The target is an acyl carrier protein from Bacillota: MNFEEKIISIIKNNTEGKNKDVTISTDIRKDLGIDSFDSLMVITALEDEFSIYIPDTDFEGINTVSDIIRLLLEKYPDLGEKSYD

The starting binder is a 119-residue nanobody: QVQLQESGGGLVQAGGSLRLSCAASGILIRDNILAWYRQTPGKQRERIAIIWLDGSTEYVDSVKGRFTISRDDAKNTMYLQMNSLIPEDTAVYYCNLLFLRGRLKKIFWGRGTQVTVSS

Backbone model:
């Protein structure tokens, strides 16, 4: 799967998103109802998958899946060039 | 290696009680965020109870007043006391530990224990 699809998969697995249509425009707070615990779970899963570091403060300003993608590609542009399982 | 092992599940009549345990090895539960989740077949795993680092607890509405999350740091074990059980509580129950130390973050899950509540 590509980078965008992998991000969506991680979000679905660590939120209430498995039974919802999650896209790059999905707002993880308003549409998925994530709280601070869910945010920690999502951050941790992203760090594990991509072997990166995401400060909690960077994630506090994040609303949509596309915001997450933009944040990660700004710091780690090579992530967008890989395939993921 | 880190392991979380749930126990105490089983078959119980509606209105009954169970106490689930989650014994940790390879990691201390002290100074970590702890939670219980449950999952029914074909549904998403849901978080039902949390103990935060400051010791405060949170519950989803469906279990509030009936379930109590707790921990015993000396025994390296966390618990879920489940009272006034109803058939809707039937699920596999998982313990969860969120380890945070500076920049290091890790999630640990137990293997799950089945709880079945009969009418």
């Amino acid at each position: 799967m590509n980078f965008e699809e992998k991000i969506i998969s991680i979000i679905k697995n660590n939120t209430e998103g498995k039974n919802k249509d999650v896209t790059i425009s999905t707002d993880i707070r308003k549409d998925l109802g994530i709280d601070s615990f869910d945010s920690l779970m999502v951050i941790t899963a992203l760090e594990d998958e991509f072997s990166i570091y995401i400060p909690d403060t960077d994630f506090e300003g994040i609303n949509t899946v596309s915001d997450i993608i933009r944040l990660l590609l700004e710091k780690y542009p090579d992530l967008g060039e890989k395939s993921y399982d | 290696q880190v392991q979380l092992q749930e126990s105490g599940g089983g078959l119980v009549q509606a209105g009954g009680s169970l106490r689930l345990s989650c014994a940790a090895s390879g990691i201390l539960i002290r100074d970590n965020i702890l939670a219980w989740y449950r999952q029914t077949p074909g549904k998403q795993r849901e978080r039902i109870a949390i103990i935060w680092l400051d010791g405060s607890t949170e519950y989803v509405d469906s279990v509030k007043g009936r379930f109590t999350i707790s921990r015993d740091d000396a025994k390296n074990t966390m618990y879920l006391q489940m009272n006034s059980l109803i058939p809707e509580d039937t699920a596999v129950y998982y313990c969860n530990l969120l380890f945070l130390r500076g920049r290091l973050k890790k999630i640990f899950w137990g293997r799950g224990t089945q709880v079945t509540v009969s009418s």

Residues are numbered sequentially along each chain, with no antibody numbering scheme. The site is largely helical. The target's Phe37, Leu40 and Met41 form a hydrophobic patch, with Asp35 and Asp38 on one side and Thr44, Glu47 and Asp48 on the other, followed by a loop running from Ser51 to Ile54.

At the start, the binder surrounds the target's Phe37 with Ile33 and Ala35 from CDR1, Ile50 and Trp52 from CDR2, and Tyr37 and Arg47 from the framework. Arg47 also forms salt bridges with the target's Asp35 and Asp38, while CDR3 covers the stretch from Leu40 to Ile54. All structures here are models, and every verdict on binding is a prediction from a computed interface score, with nothing measured. Each variant is made from, and compared with, the best design so far, which I call the baseline.

The first variant changes the binder's Ile33 to Phe, and the modelled interface deteriorates sharply. Ile33 rests against the target's Phe37, but with a ring in its place the complex has no reliable placement. Crowding is conceivable, although there are no trustworthy contacts to show it.

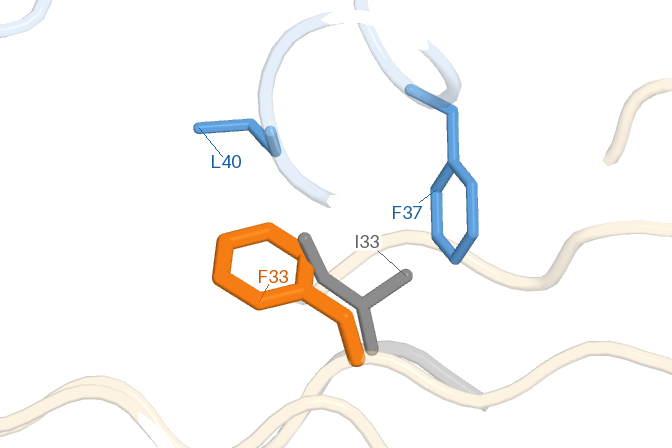
Ile33 to Phe beside the target's Phe37 and Leu40, with the old side chain in gray, the new one in orange and target residues in blue. Dashes in these pictures mark polar contacts in a single prediction; only those that persist from model to model count as bonds in the text.

Lys105 to Ser, in CDR3, ranks higher and becomes the baseline. The lysine lies across the target's Ile43, Thr44 and Glu47, with a salt bridge to Glu47 and a hydrogen bond to the Ile54 backbone. Serine keeps only the Thr44 and Glu47 contacts, now hydrogen bonding to the latter, and the binder's Arg103 leaves the target's Tyr53. In exchange, the binder's Trp52 reaches the target's Leu40, and its Leu98 reaches Phe37 and Met41. The shorter side chain probably lets the binder settle more closely over the hydrophobic patch, which seems worth more than the salt bridge.

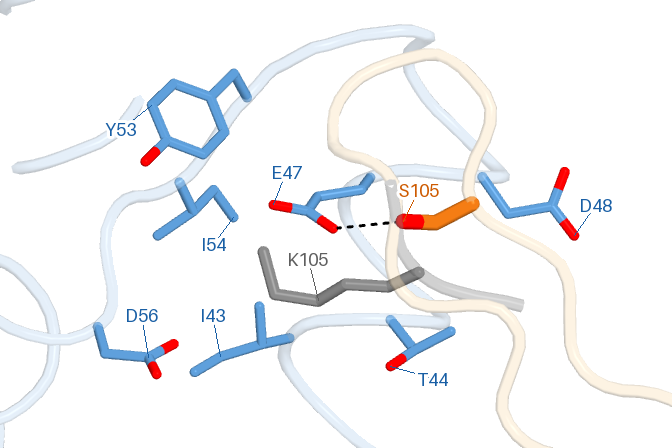
Lys105 to Ser, with target residues including Thr44, Glu47 and Ile54.

With Arg103 to Tyr, the design is inferior by the score. In the baseline this CDR3 arginine touches the target's Ser51 and Ile52 and makes a main-chain hydrogen bond with Ile52. Tyrosine retains only the packing against Ile52, and the neighboring Gly102 loses its backbone bond to the target's Glu47. The ring may keep the two loops from lying close enough to pair their backbones.

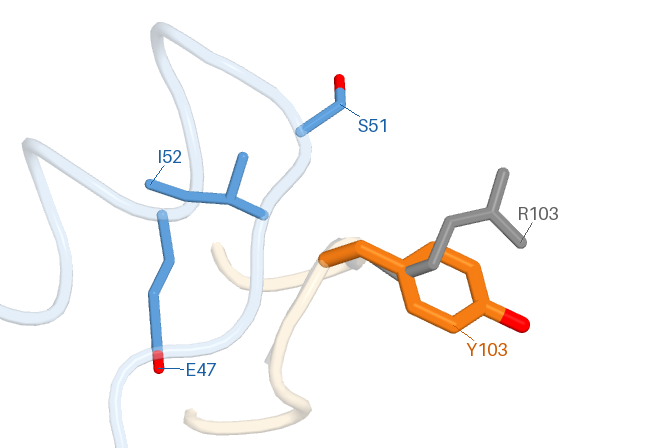
Arg103 to Tyr near the target's Glu47, Ser51 and Ile52.

Leu100 to Phe, also in CDR3, is computed to be strongly unfavorable. The leucine sits on the target's Thr44, and the variant yields no dependable complex. Both side chains are hydrophobic, so I suspect shape: a broad, rigid ring may fit poorly against this part of the helix.

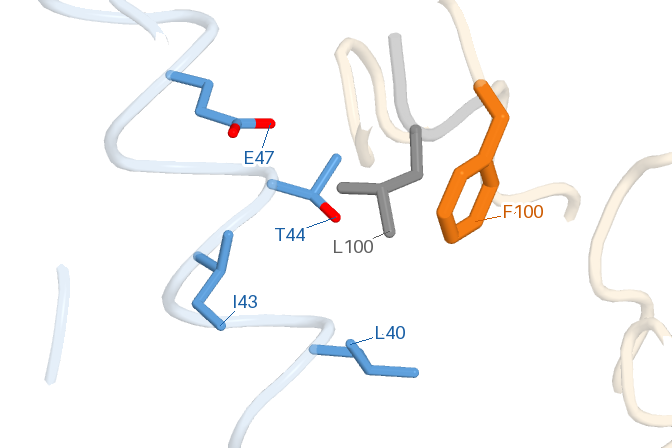
Leu100 to Phe laid onto the earlier design's pose, near the target's Leu40, Ile43, Thr44 and Glu47.

Changing the binder's Gly102 to Lys ranks far lower. Glycine hydrogen bonds through its backbone to the target's Glu47, whereas lysine lies against Tyr53. Next door, Arg103 loses its contact with the target's Ser51 and its main-chain bond to Ile52, and farther off the binder's Ala35 leaves the target's Phe37. The new contact seems to come at the price of a displaced loop.

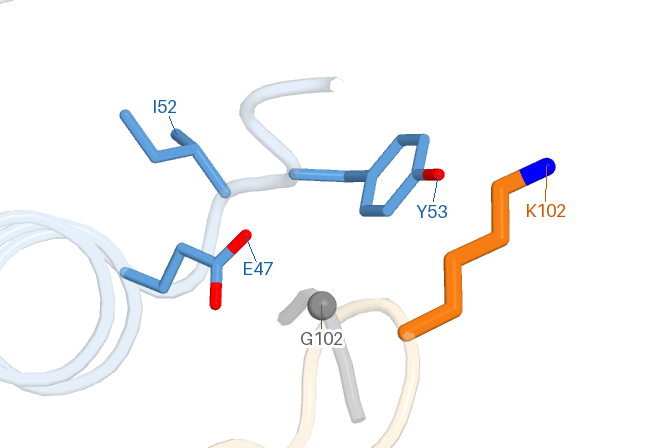
Gly102 to Lys beside the target's Glu47, Ile52 and Tyr53.

Ala35 to Val, in CDR1, leaves the ranking essentially unchanged, and alanine stays. Either residue touches the target's Phe37. With valine, the binder gains backbone-mediated hydrogen bonds from Gln44 to the target's Glu16 and from Ile107 to Asp48, plus a contact from Leu100 to Leu40. It loses the contacts from Ile33 to the target's Phe37 and from Ser105 to Thr44, along with the Gly102 bond to Glu47. The extra bulk appears to redistribute contacts for no net benefit.

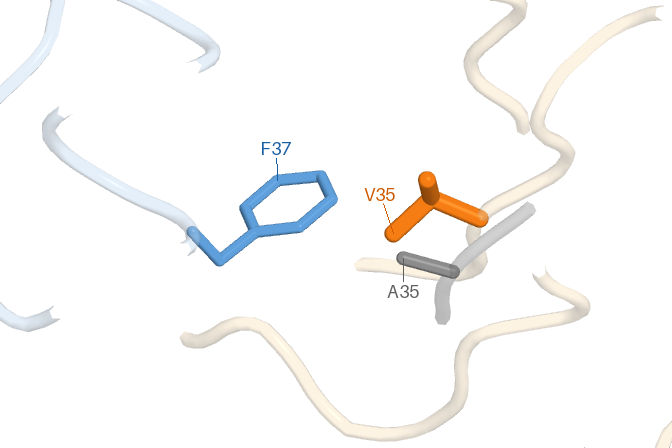
Ala35 to Val against the target's Phe37.

When the binder's Gly102 goes to Ser, the modelled interface deteriorates badly. Like lysine, serine trades the bond to the target's Glu47 for contact with Tyr53, and this time Arg103 loses its hold on both Ser51 and Ile52. A new bond from the binder's Gln44 to the target's Glu16 backbone does not compensate. Since serine is small, bulk is an unlikely explanation, and the loop in this baseline may depend on glycine's backbone freedom.

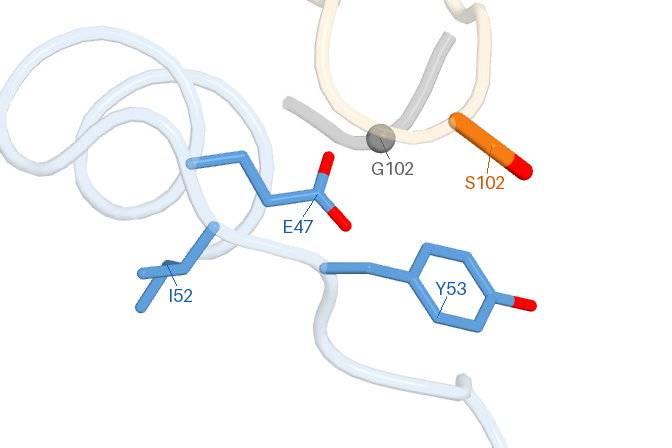
Gly102 to Ser, with the target's Glu47, Ile52 and Tyr53.

Leu98 to Met, in CDR3, is markedly inferior by the score. Leu98 touches the target's Phe37, Leu40 and Met41 together, and with methionine the model cannot place the binder with any certainty. The mutation preserves hydrophobicity, which suggests that leucine's compact, branched shape matters at the center of the patch.

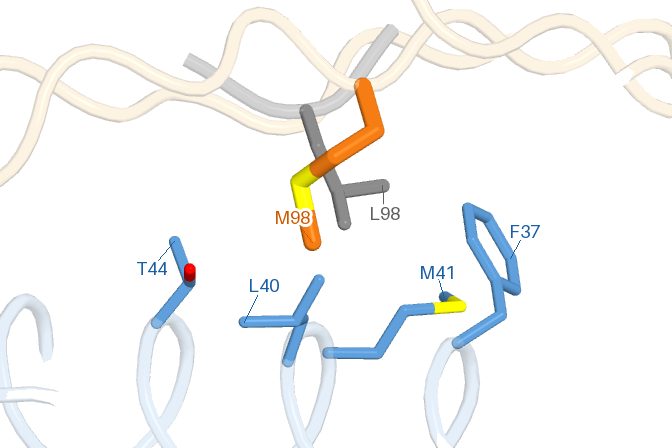
Leu98 to Met among the target's Phe37, Leu40, Met41 and Thr44.

The binder's Gly102 to Arg ranks much lower. Again the side chain moves onto the target's Tyr53, and the backbone bonds to Glu47 and, from Arg103, to Ile52 disappear. The binder's Ala35 and Ser105 also lose the target's Phe37 and Thr44, respectively, while its Gln44 gains a bond to Glu16 and its Leu100 a contact with Leu40. Despite the acidic surface nearby, the added charge finds no salt bridge.

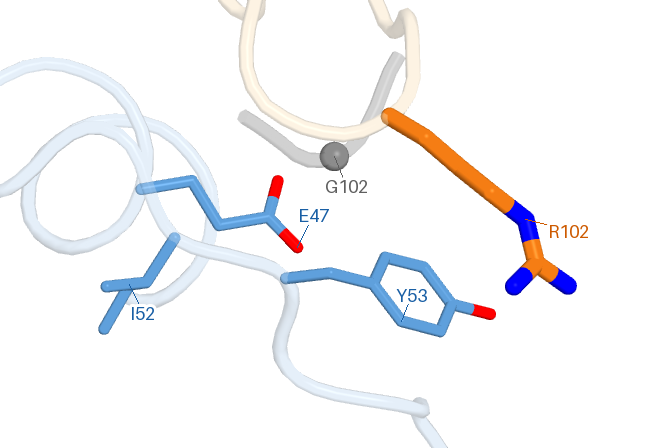
Gly102 to Arg near the target's Glu47, Ile52 and Tyr53.

Arg103 to Ser in the binder scores about level with the baseline and is not carried forward. Serine keeps the contacts with the target's Ser51 and Ile52, including the main-chain bond, though Gly102 loses its bond to Glu47. The comparison with tyrosine is useful, because both lose the Glu47 bond but only tyrosine loses Ser51 and the backbone pairing. I infer that lying close to the target's loop matters more here than arginine's charge.

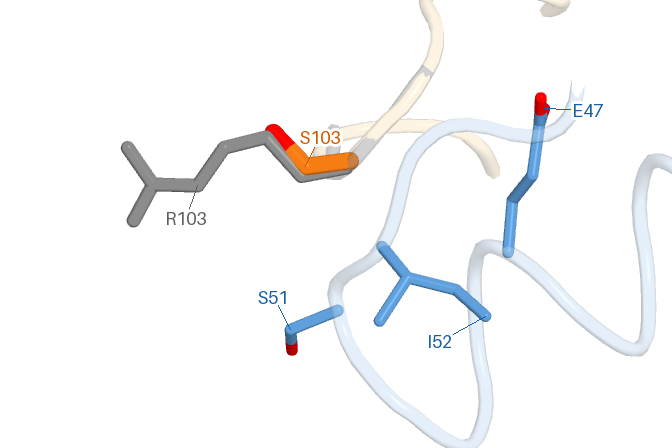
Arg103 to Ser alongside the target's Glu47, Ser51 and Ile52.

Leu104 to Thr, in CDR3, is computed to be favorable, and the baseline now carries Thr104 and Ser105. Neither leucine nor threonine touches the target consistently, and the only other change is a lost contact between the binder's Gln44 and the target's Lys18. The contacts therefore do not explain the gain. A smaller, more polar, beta-branched residue might suit the loop's own conformation, but that is conjecture.

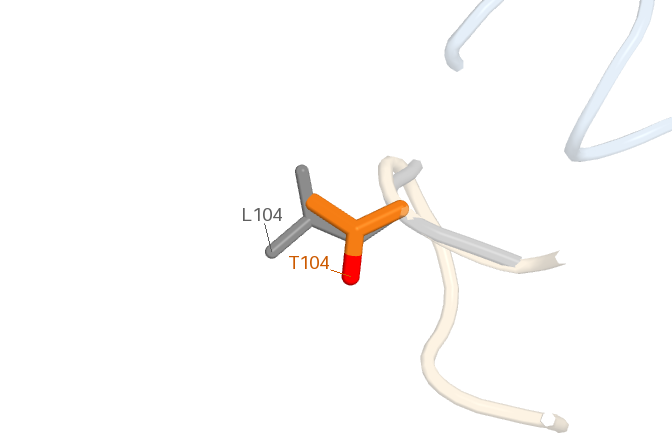
Leu104 to Thr, with no target residue close enough to be drawn.

Replacing the binder's Leu98 with Asn is heavily unfavorable in the calculation, and no credible complex emerges. Asparagine roughly resembles leucine in outline but would put a polar amide against the target's Phe37, Leu40 and Met41. Taken with methionine, this suggests that the position needs both the right shape and a nonpolar surface.

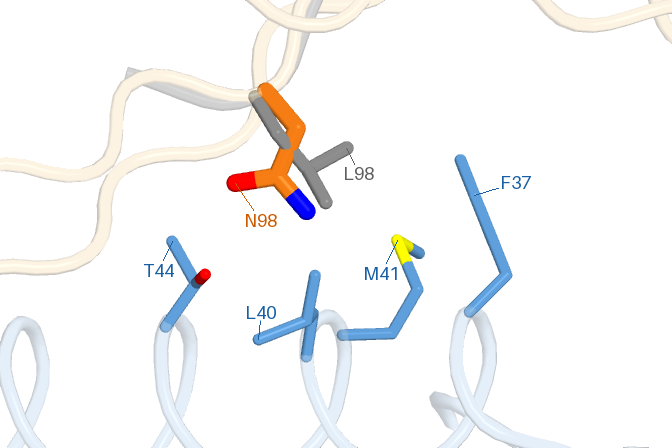
Leu98 to Asn laid onto the earlier design's pose, among the target's Phe37, Leu40, Met41 and Thr44.

For the binder's Leu100 to Ser, the ranking falls a long way. As with phenylalanine, the binding mode becomes uncertain. Serine is probably too short to cover the target's Thr44 as leucine does, so a small side chain serves no better than a ring.

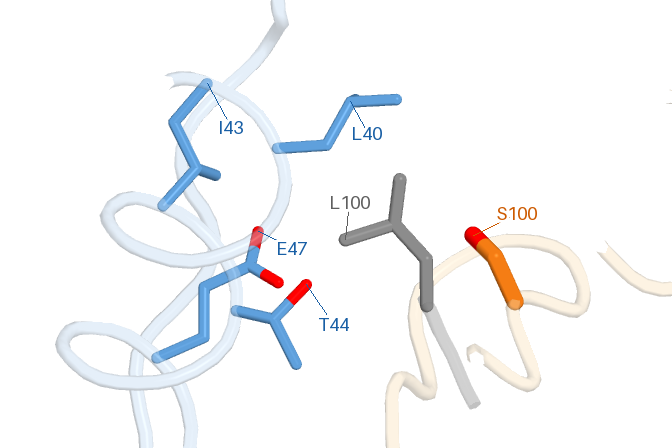
Leu100 to Ser near the target's Leu40, Ile43, Thr44 and Glu47.

Trp52 to Gln, in CDR2, is far inferior by the score. The indole spans the target's Phe37 and Leu40, and without it the model settles on no convincing arrangement. A flexible polar side chain presumably cannot replace that broad nonpolar wall.

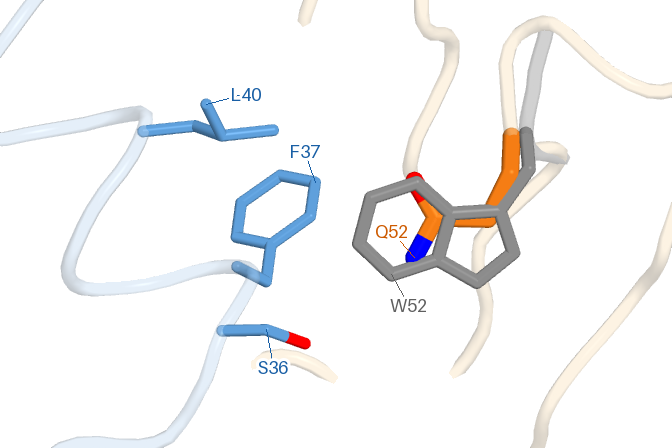
Trp52 to Gln laid onto the earlier design's pose, beside the target's Ser36, Phe37 and Leu40.

With the binder's Leu100 changed to Arg, the modelled interface improves, and Arg100 joins the baseline. Arginine keeps leucine's contact with the target's Thr44, then adds salt bridges to Glu47 and Asp56 and a hydrogen bond to the Ile54 backbone. The binder's Gly102 loses its bond to Glu47, and Ser105 leaves Thr44. Arginine's flexible aliphatic stem likely does leucine's job, where phenylalanine is too broad and serine too short, while its charged tip reaches the acids. It also recovers the kinds of bonds to Glu47 and Ile54 that Lys105 once made, apparently from a better position.

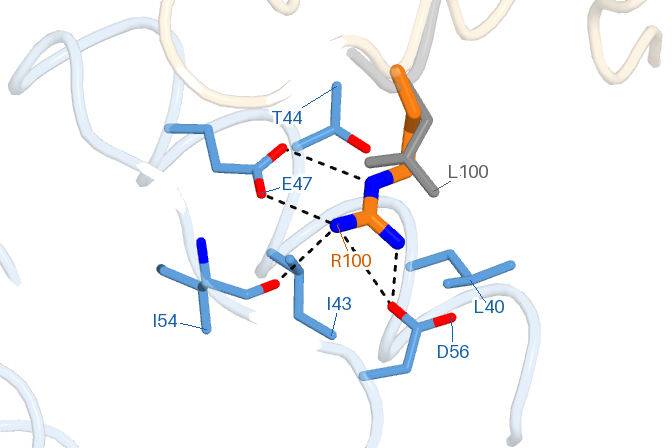
Leu100 to Arg, with target residues including Thr44, Glu47, Ile54 and Asp56.

The binder's Ile33 to Phe, repeated on this baseline, makes no appreciable difference to the ranking, so isoleucine remains. The ring contacts the target's Leu40 instead of Phe37. The binder's Tyr37 also loses the target's Phe37, while its Trp52 gains Ser36 and its Arg100 gains Ile43. The same mutation was very costly in the starting design, so the CDR3 changes may anchor the complex well enough to absorb it.

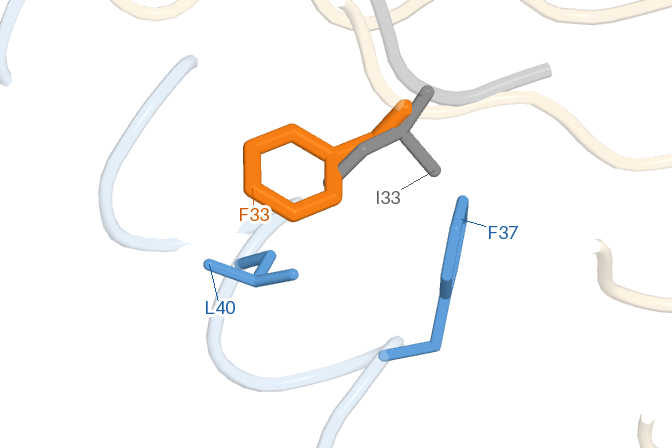
Ile33 to Phe on the later baseline, beside the target's Phe37 and Leu40.

Ile107 to Lys, in CDR3, sends the design far down the ranking. Isoleucine nestles against the target's Met41, Thr44 and Ala45, and the lysine variant has no well-defined bound position. Although the target is acidic overall, this spot is mostly nonpolar and probably offers a charge little in return for being buried.

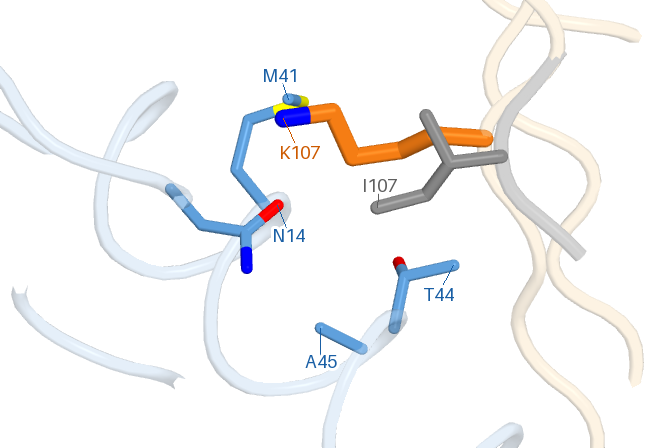
Ile107 to Lys laid onto the earlier design's pose, near the target's Asn14, Met41, Thr44 and Ala45.

The binder's Gly102 to Phe is about neutral by the score and is not adopted. By now glycine only grazes the target's Glu47, Ile52 and Tyr53. Phenylalanine rests against Tyr53, while Arg103 loses its main-chain bond to Ile52. The costly lysine, serine and arginine variants made that same trade, so the lost bond alone cannot explain them. Aromatic packing may compensate better, or Arg100 may make the loop more tolerant; since both side chain and baseline differ, I cannot separate the two.

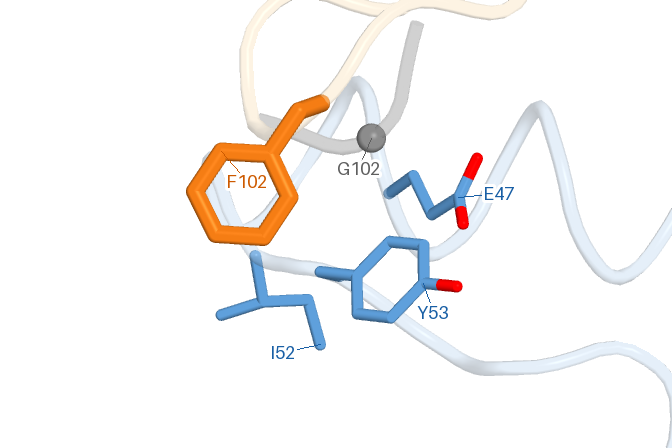
Gly102 to Phe beside the target's Glu47, Ile52 and Tyr53.

The best design combines Leu100 to Arg, Leu104 to Thr and Lys105 to Ser, all in CDR3. It ranks far higher than the start, and its interface is predicted with confidence.

Its sequence is: QVQLQESGGGLVQAGGSLRLSCAASGILIRDNILAWYRQTPGKQRERIAIIWLDGSTEYVDSVKGRFTISRDDAKNTMYLQMNSLIPEDTAVYYCNLLFRRGRTSKIFWGRGTQVTVSS

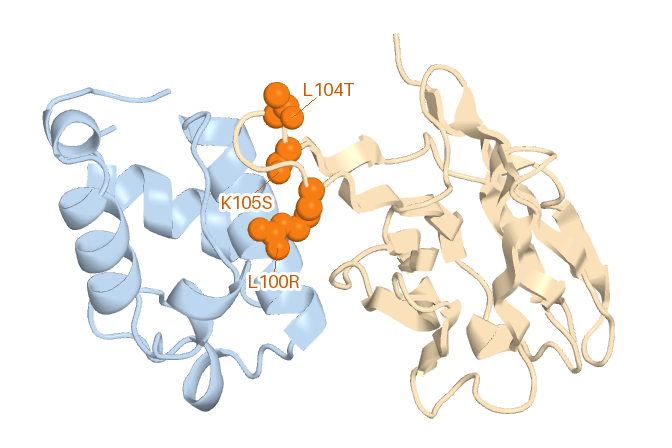
The whole final complex, with the target in pale blue, the binder in pale orange and the side chains that differ from the start as orange spheres.

For this target, the predictions favor a closely fitted nonpolar core over Phe37, Leu40 and Met41. On the binder, that means branched Leu98 at the center, aromatic Trp52 beside it and hydrophobic Ile107 against the target's Met41, Thr44 and Ala45. Polar or charged replacements at these positions are predicted to be very costly, as is methionine at 98, and extra bulk at binder positions 33 and 35 brings no gain.

Around that core, the models favor positive charge where it can reach an acid. The binder's Arg100 crosses the target's Thr44 to Glu47 and Asp56, while its Arg47 pairs with Asp35 and Asp38 and its Lys106 with Asp48, although those last two binder residues were never varied. Position 100 appears to need length and flexibility, so phenylalanine and serine are to be avoided there.

In the rest of CDR3, the predictions prefer a small hydrogen-bonding residue at 105, threonine over leucine at 104, and a residue at 103 that preserves backbone pairing with the target's Ile52, as arginine and serine do and tyrosine does not. Glycine remains the safest choice at 102, where phenylalanine is tolerated on the final baseline and the polar and charged side chains tried earlier all rank far lower.